The target is a DUF4160 domain-containing protein from Paraburkholderia: MPIIARIDGLIIVIYPHDHTPPHVHVLGPDGEIIYELNCPAGPVSIREVRGYSEREARKLAKRVNELVPFLCSAWKGIHA

The starting binder is an antibody Fv: VH: QVQLVQSGAEVKKPGASVKVSCKAFGYNFFLDYIHWVRQAPGQGLEWVGWIFNVFDSTRYAQKFQGRVTMTRDTSISTAYMELSRLRSDDTAVYYCARLDGENRGALDSWGQGTMVTVSS VL: DIQMTQSPSSVSASVGDRVTIACQASQYVSNFLNWYQQRPGKAPQLLIYKASNLQSGVPSRFSGSGSGTDFTLTINSLQPEDFATYYCQQDRFRNVTFGGGTKLEIK

Folding the sequences together gives this model.
Amino acid sequence: MPIIARIDGLIIVIYPHDHTPPHVHVLGPDGEIIYELNCPAGPVSIREVRGYSEREARKLAKRVNELVPFLCSAWKGIHA
Amino acid sequence: QVQLVQSGAEVKKPGASVKVSCKAFGYNFFLDYIHWVRQAPGQGLEWVGWIFNVFDSTRYAQKFQGRVTMTRDTSISTAYMELSRLRSDDTAVYYCARLDGENRGALDSWGQGTMVTVSS
Amino acid sequence: DIQMTQSPSSVSASVGDRVTIACQASQYVSNFLNWYQQRPGKAPQLLIYKASNLQSGVPSRFSGSGSGTDFTLTINSLQPEDFATYYCQQDRFRNVTFGGGTKLEIK
């Protein structure tokens, strides 16, 4: 299962076949957002927003930033 | 490779309901969106709605609000669309189609379609 | 809901011709615009996703361009098997919208 974490009723996914640069897919009931992680320390950048607004994506980025070290480690582990 | 296999054709009377199934063969059904798209004879494609399987969340086109219900059973990789209070203008081929979360391209796999005929 | 307007609704062309089909969104959709081909009696097939990316297995004579609200599908050197109906579709928002379709007839 490519689910790495859960946050605020959303799931954070890293797909095995995704390519650099390191990024995560944040999936929710209303759509999805792709964040570039900017490893090792962030902050994340918004790559793509679908279903959600840009404002919602920026607000959620603050929460995703809290997980960047963990997510960067997970990316490396999956794509080593 | 993902394959979507739909249930067979249905003939219904006005006022009845129909439930069409769409069985997926492949990795990622749980993370997939399943879209339902219909096409009346000689007409264009009309989006009915989607279900996002992991959240059991749905979105329906306004035209179908209150008449359509989309569900899924992740244990058998199957999505369902039920349309109630059928009218003759609901006669159409109903397709399911997948948005692959991993490839994120678009509706890259389509079922064979299910003809639903509504006549007295 | 967002409206997707295709033009023309039908077109006749000869083998070898270059054909363009337009699609206009009533709102900004960035590059979230897809193109499908539907042959008679068959389910639609994805041709192009995210405005310009060719789906695997689709001949290179097909191309897509545009961003924002105005998009085109181009078929270079039309072949007899390209007789079909073509649909654009936006997926920028929670609701998905198809264009009305363009029927391409080969003469």

The site spans target strands carrying I11, L27, E32, E48 and R50, along with loop residues such as Y15, H17, P29, D30 and G51. Numbering is sequential along each chain; antibody residues are marked VH or VL, and unmarked ones belong to the target. Every structure and outcome here is computed, and none has been measured. Each round is compared with the baseline, the best design so far.

Round 1 tries VH E102W in CDR-H3, where the glutamate rests against Y15 and hydrogen-bonds to H17. Predicted binding is essentially unchanged. The tryptophan lies against H17, which may make up for the lost hydrogen bond, but the glutamate stays.

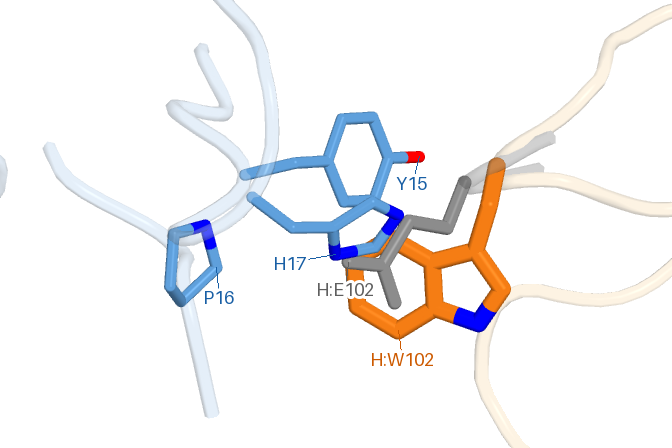
VH E102W beside Y15, P16 and H17, with the old side chain gray, the new one orange and target residues blue. Only one of the repeated predictions is pictured each time, with dashes for its possible hydrogen bonds; a bond that most other predictions lack is treated as absent in the text.

Round 2 combines VH F30T/G101Y with VL R94K. VH F30 in CDR-H1 grazes I3, the backbone of VH G101 in CDR-H3 hydrogen-bonds to Y15, and VL R94 in CDR-L3 forms salt bridges with D30 and E56. The variant scores far below the baseline. It cannot be placed reliably on the target, so there are no contacts to explain the drop.

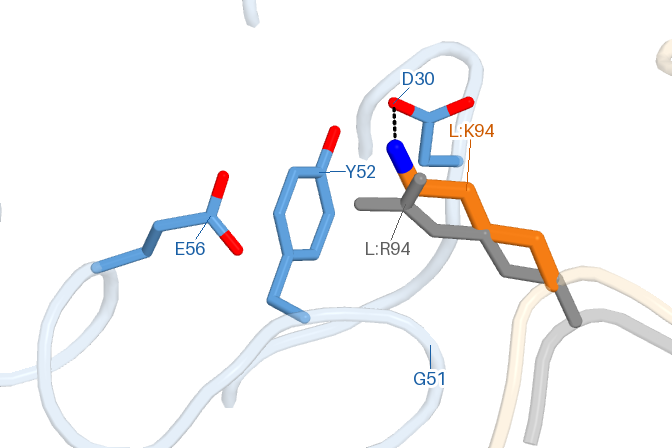
VL R94K with target D30, G51, Y52 and E56.

Round 3 makes VH E102M, again replacing the glutamate that meets Y15 and H17. The two designs score about level. Methionine, like tryptophan, contacts only H17, suggesting that this position does not require a charge. The baseline stands.

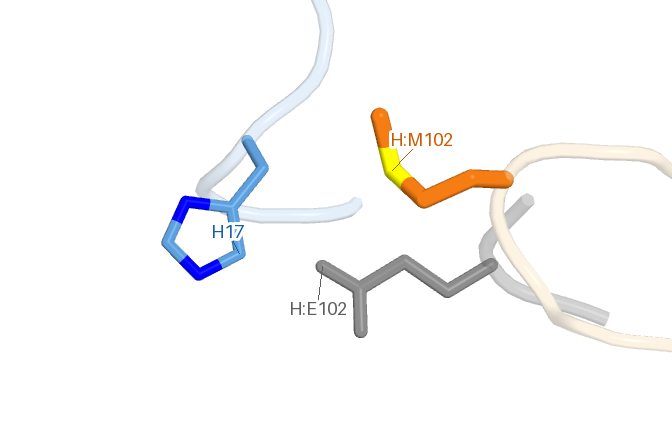
VH E102M near target H17, with the old binder overlaid on the new pose.

Round 4 turns to CDR-L1 with VL F32L, whose phenylalanine sits against E48 and R50. Predicted binding is much stronger, and this becomes the baseline. Leucine keeps the E48 contact, while VH W50 now reaches D30, and VL R92 touches V49 and hydrogen-bonds to the Y52 backbone. A smaller hydrophobic side chain probably lets the neighboring loops settle closer.

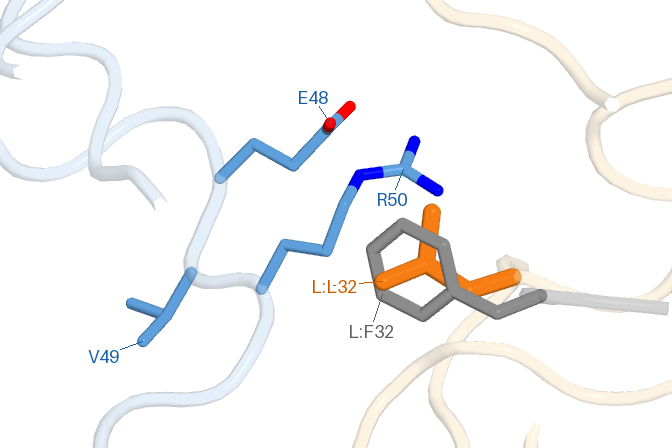
VL F32L beside target E48, V49 and R50.

Round 5 tests VH Y33D in CDR-H1, where the tyrosine just brushes D30, G31 and E32. The substitution is expected to reduce affinity and is dropped. Aspartate finds no lasting partner, although VL L32 picks up R50. It is likely too short for the space, and its charge is poorly suited to two acidic neighbors.

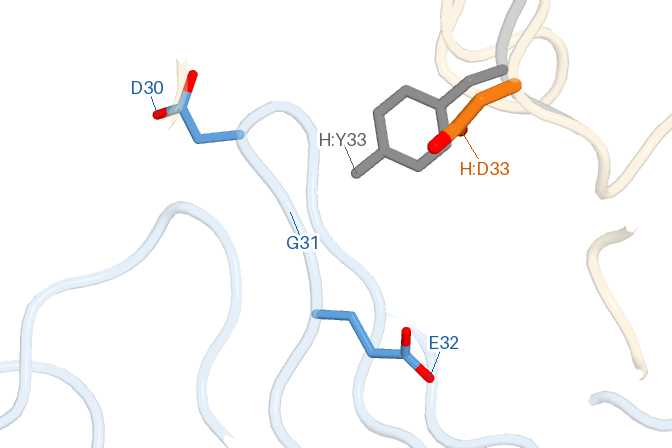
VH Y33D opposite target D30, G31 and E32.

Round 6 makes VH L31I, changing a CDR-H1 leucine that leans on P2. It scores below the baseline. Isoleucine touches M1 and Y15 instead, and VH E102 loses its hydrogen bond to H17. The two side chains are isomers, so shape is the likely cause: branching nearer the backbone may shift the local fit.

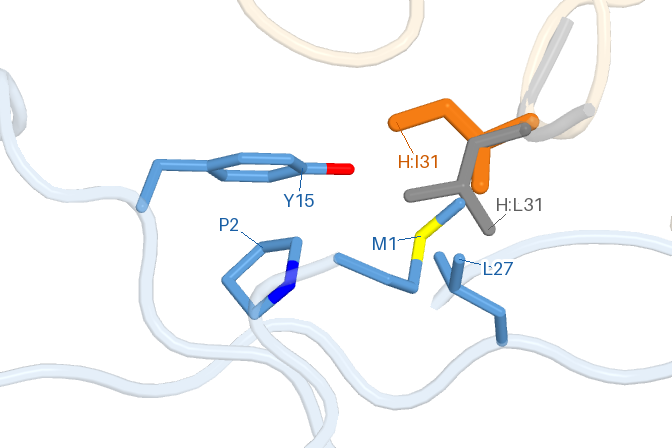
VH L31I among target M1, P2, Y15 and L27.

Round 7 joins VH G101Y to VL L32N/R92S. The glycine bonds to Y15 and the leucine touches E48, while the CDR-L3 arginine contacts V49 and bonds to the backbones of G51 and Y52. The combination is inferior by the score. Tyrosine and asparagine only skim the target, and serine loses hold. VL F93 gains contacts with D30, G31 and R50, but VH W50, VH F52 and VH E102 each lose an interaction. The interface seems to rearrange, and no single substitution can be blamed.

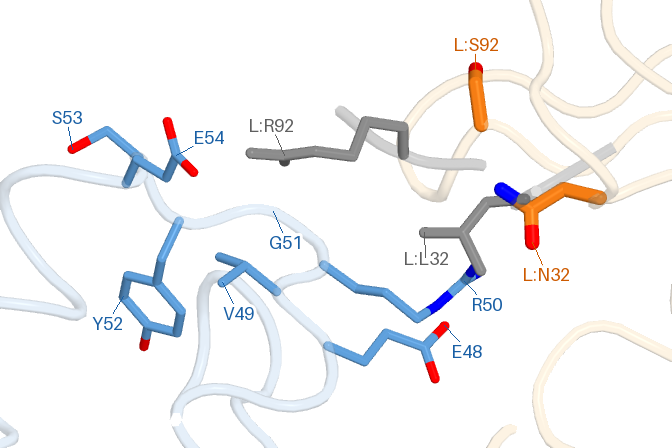
VL L32N/R92S along the target stretch from E48 to E54.

Round 8 brings together VH Y33W/D100N and VL R94K. The tyrosine lightly touches D30 through E32, and the CDR-H3 aspartate has no stable contact. The arginine pairs with D30 and E56 and bonds to the G51 backbone. This set scores above the baseline, and all three are carried forward. Tryptophan presses against G31 and E32, while lysine keeps the D30 contact and G51 bond without the salt bridges. The larger ring may fill space that tyrosine left open, though its contribution is not isolated.

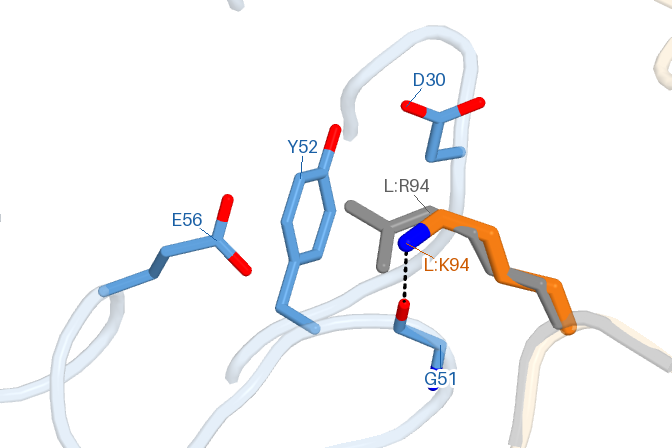
VL R94K near target D30, G51, Y52 and E56.

Round 9 tries VH G101N, adding a side chain where the backbone bonds to Y15. No real change in affinity is expected, and glycine is retained. Asparagine gives up that bond and settles against E32, apparently an even trade.

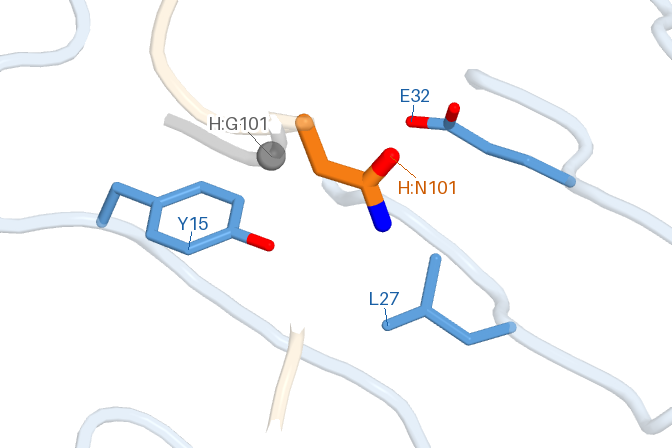
VH G101N with target Y15, L27 and E32.

Round 10 alters the same Y15-bonded glycine with VH G101V. Predicted binding is weaker. Valine contacts Y15 and L27, and VL R92 gains a salt bridge to E54, but VH E102 loses its hydrogen bonds to H17. A stiff, branched residue may push its neighbor out of position in a way asparagine does not.

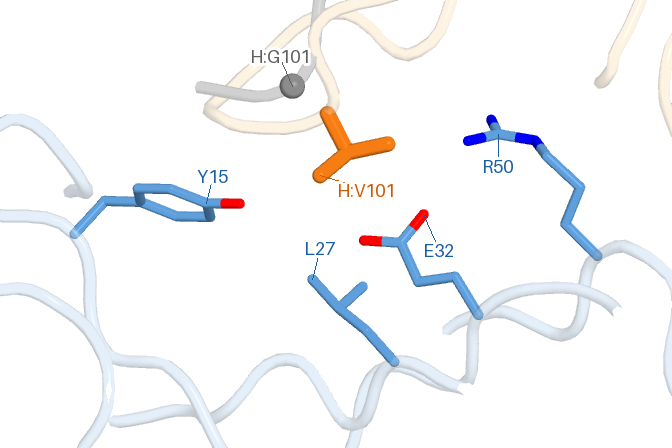
VH G101V amid target Y15, L27, E32 and R50.

Round 11 introduces VH L99Y at a CDR-H3 leucine with no persistent target contact. The variant is superior by the score and becomes the baseline. Tyrosine lies against both E32 and R50 and hydrogen-bonds to each, and VH L31 now reaches Y15. The gain plausibly comes from a ring long enough to reach these charged side chains, tipped with a hydroxyl that can both donate and accept hydrogen bonds.

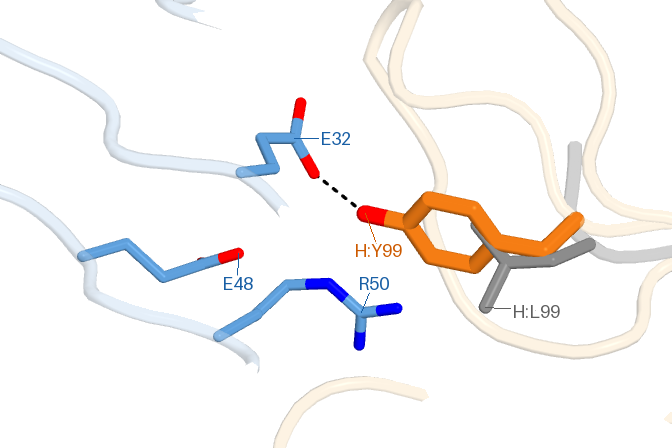
VH L99Y facing target E32, E48 and R50.

Round 12 pairs VH W50I/Y99E with VL K50Y. The CDR-H2 tryptophan rests on D30, the tyrosine engages E32 and R50, and the CDR-L2 lysine forms a salt bridge with E48. Together they are expected to reduce affinity sharply. Isoleucine loses touch with the target, glutamate pairs with R50, and the new tyrosine hydrogen-bonds to E48. VH R104 gains a salt bridge to E32, but bonds to the H17 and V49 backbones disappear. The scattered losses probably outweigh the new charge pairs.

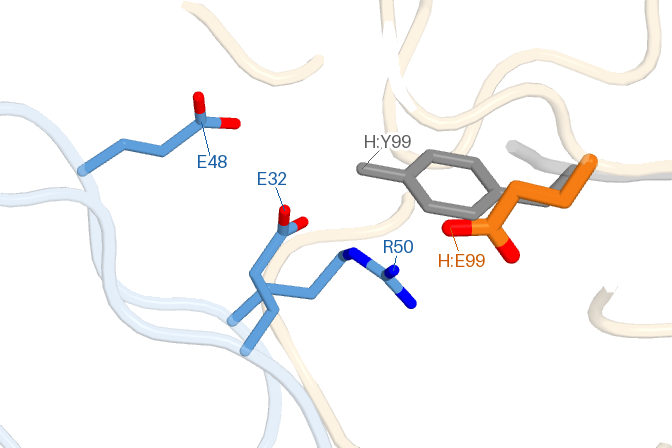
VH Y99E with target E32, E48 and R50.

Round 13 exchanges aromatics through VH W33Y/Y99F and VL F93Y. The old residues touch G31, bond to E32 and R50, and graze G51 from CDR-L3, respectively. The result is comparable by the score, so the baseline holds. VH F99 keeps only the R50 packing, both new tyrosines make glancing contact, and VH E102 loosens on H17. The contacts do not explain why these losses cost so little.

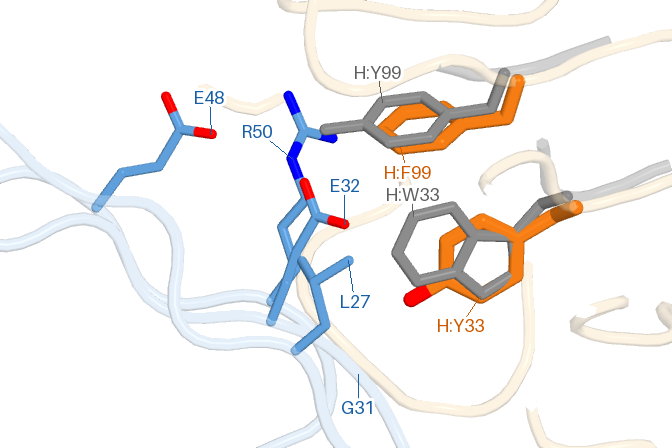
VH W33Y/Y99F near target G31, E32 and R50.

Round 14 makes VL R92K, where arginine bonds to the backbones of V49, G51 and Y52. Predicted binding holds steady, and arginine stays. Lysine preserves the V49 and G51 bonds, which may be enough, even though the Y52 bond goes and VH L31 and VL K94 each shed an interaction.

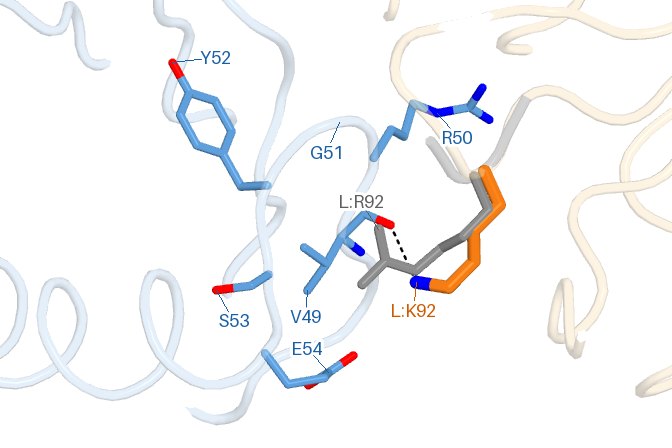
VL R92K along target V49 to E54.

Round 15 tests VH G101L, with the glycine now only brushing Y15, H25 and E32. The design scores far below the baseline. Leucine pushes against L27 and E32, and VH G105 gains a backbone bond to R50. However, VH Y99 loses its bond to E32, and VH E102 loses its packing and backbone bond at H17. The added bulk seems to displace the residues around it.

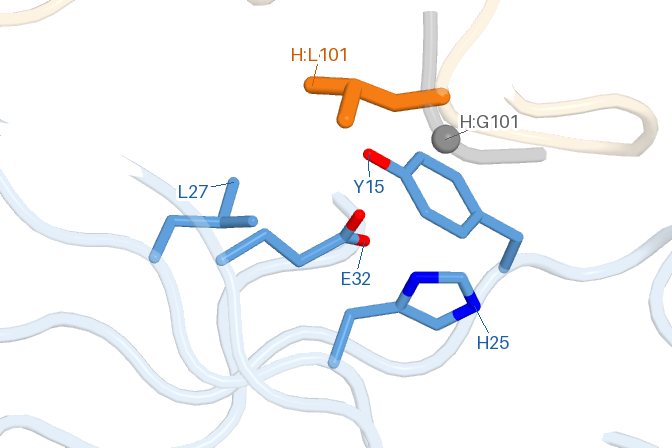
VH G101L among target Y15, H25, L27 and E32.

Round 16 uses VL D91E to lengthen the CDR-L3 aspartate that forms a salt bridge with R50. It scores on a par with the baseline and is not adopted. Glutamate lies against R50 without the bridge, so that exact pairing appears dispensable.

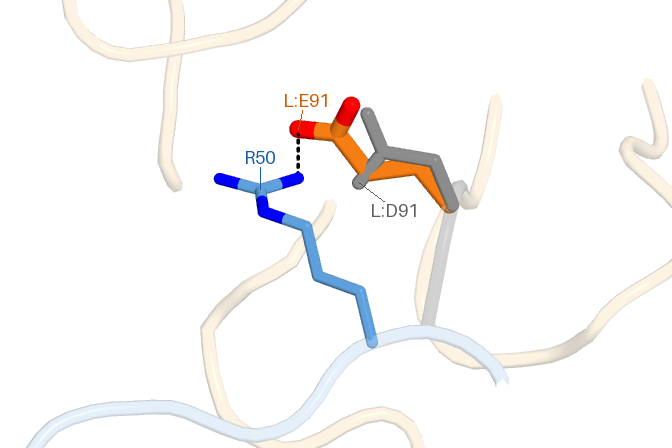
VL D91E next to target R50.

Round 17 combines VH Y99D/N103T with VL D91E. The tyrosine bonds to E32 and R50, the CDR-H3 asparagine has no lasting contact, and the VL aspartate pairs with R50. Expected affinity is about the same, leaving the baseline in place. Both new acids form salt bridges with R50, threonine stays clear, and VH W33 gains E32 and R50. These contacts may offset the missing ring and the interactions lost at H17 and G51.

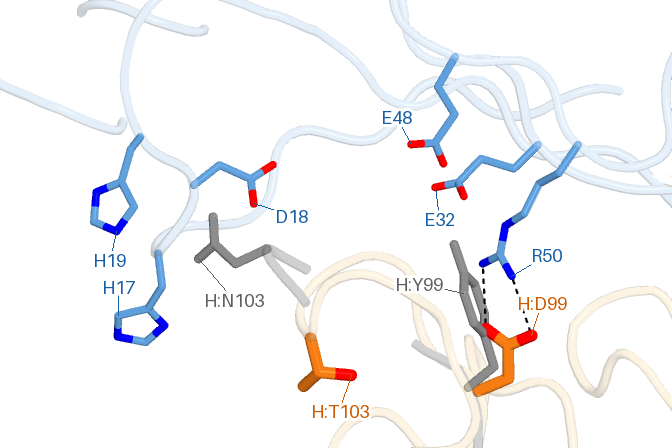
VH Y99D/N103T with target H17, D18, E32 and R50.

Round 18 tries VH G101R/N103P with VL L32F. The glycine skims Y15, H25 and E32, the asparagine has no steady partner, and the leucine now touches both E48 and R50. Predicted binding is much weaker. Arginine contacts Y15 and E32, proline stays off the target, and phenylalanine keeps the leucine's partners. VL K94 gains a salt bridge to D30, but VH Y99 and VH E102 lose hydrogen bonds to E32 and H17. Crowding in CDR-H3 and the restored phenylalanine could both contribute.

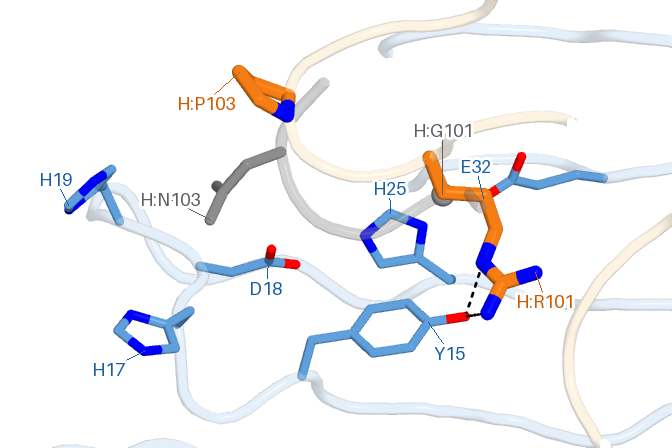
VH G101R/N103P near target Y15, H17, H25 and E32.

The best design overall comes from round 11. It carries VH Y33W/L99Y/D100N and VL F32L/R94K, and scores far above the start with a confidently predicted interface: VH: QVQLVQSGAEVKKPGASVKVSCKAFGYNFFLDWIHWVRQAPGQGLEWVGWIFNVFDSTRYAQKFQGRVTMTRDTSISTAYMELSRLRSDDTAVYYCARYNGENRGALDSWGQGTMVTVSS VL: DIQMTQSPSSVSASVGDRVTIACQASQYVSNLLNWYQQRPGKAPQLLIYKASNLQSGVPSRFSGSGSGTDFTLTINSLQPEDFATYYCQQDRFKNVTFGGGTKLEIK

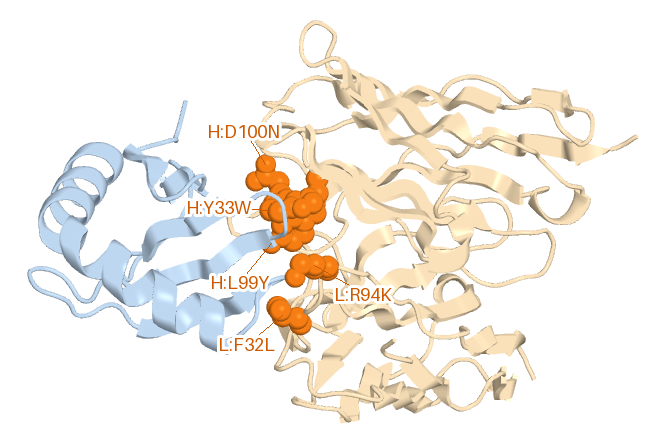
The final complex, with the target pale blue, the binder pale orange and side chains that differ from the start as orange spheres.

For this target, the predictions favor a hydrophobic patch combined with polar contacts around E32 and R50. VH F52, VH V54 and VH F55 cover I11 and L27 through P29, although they are never varied. Leucine at VL 32 is strongly preferred to phenylalanine. Tyrosine at VH 99 is preferred to leucine, and phenylalanine or aspartate, which also reach R50, hold level in combinations. VH 33 suits a large aromatic, and VH 31 suits leucine.

The models accept either acid at VL 91, arginine or lysine at VL 92, and several long side chains against H17 at VH 102. VH W50 and VL K94 on D30, and VL K50 on E48, look worth keeping, though none is tested alone. The predictions argue against aspartate at VH 33, isoleucine at VH 31, and hydrophobic bulk at VH 101, where glycine or asparagine seems to leave the neighboring hydrogen bonds undisturbed.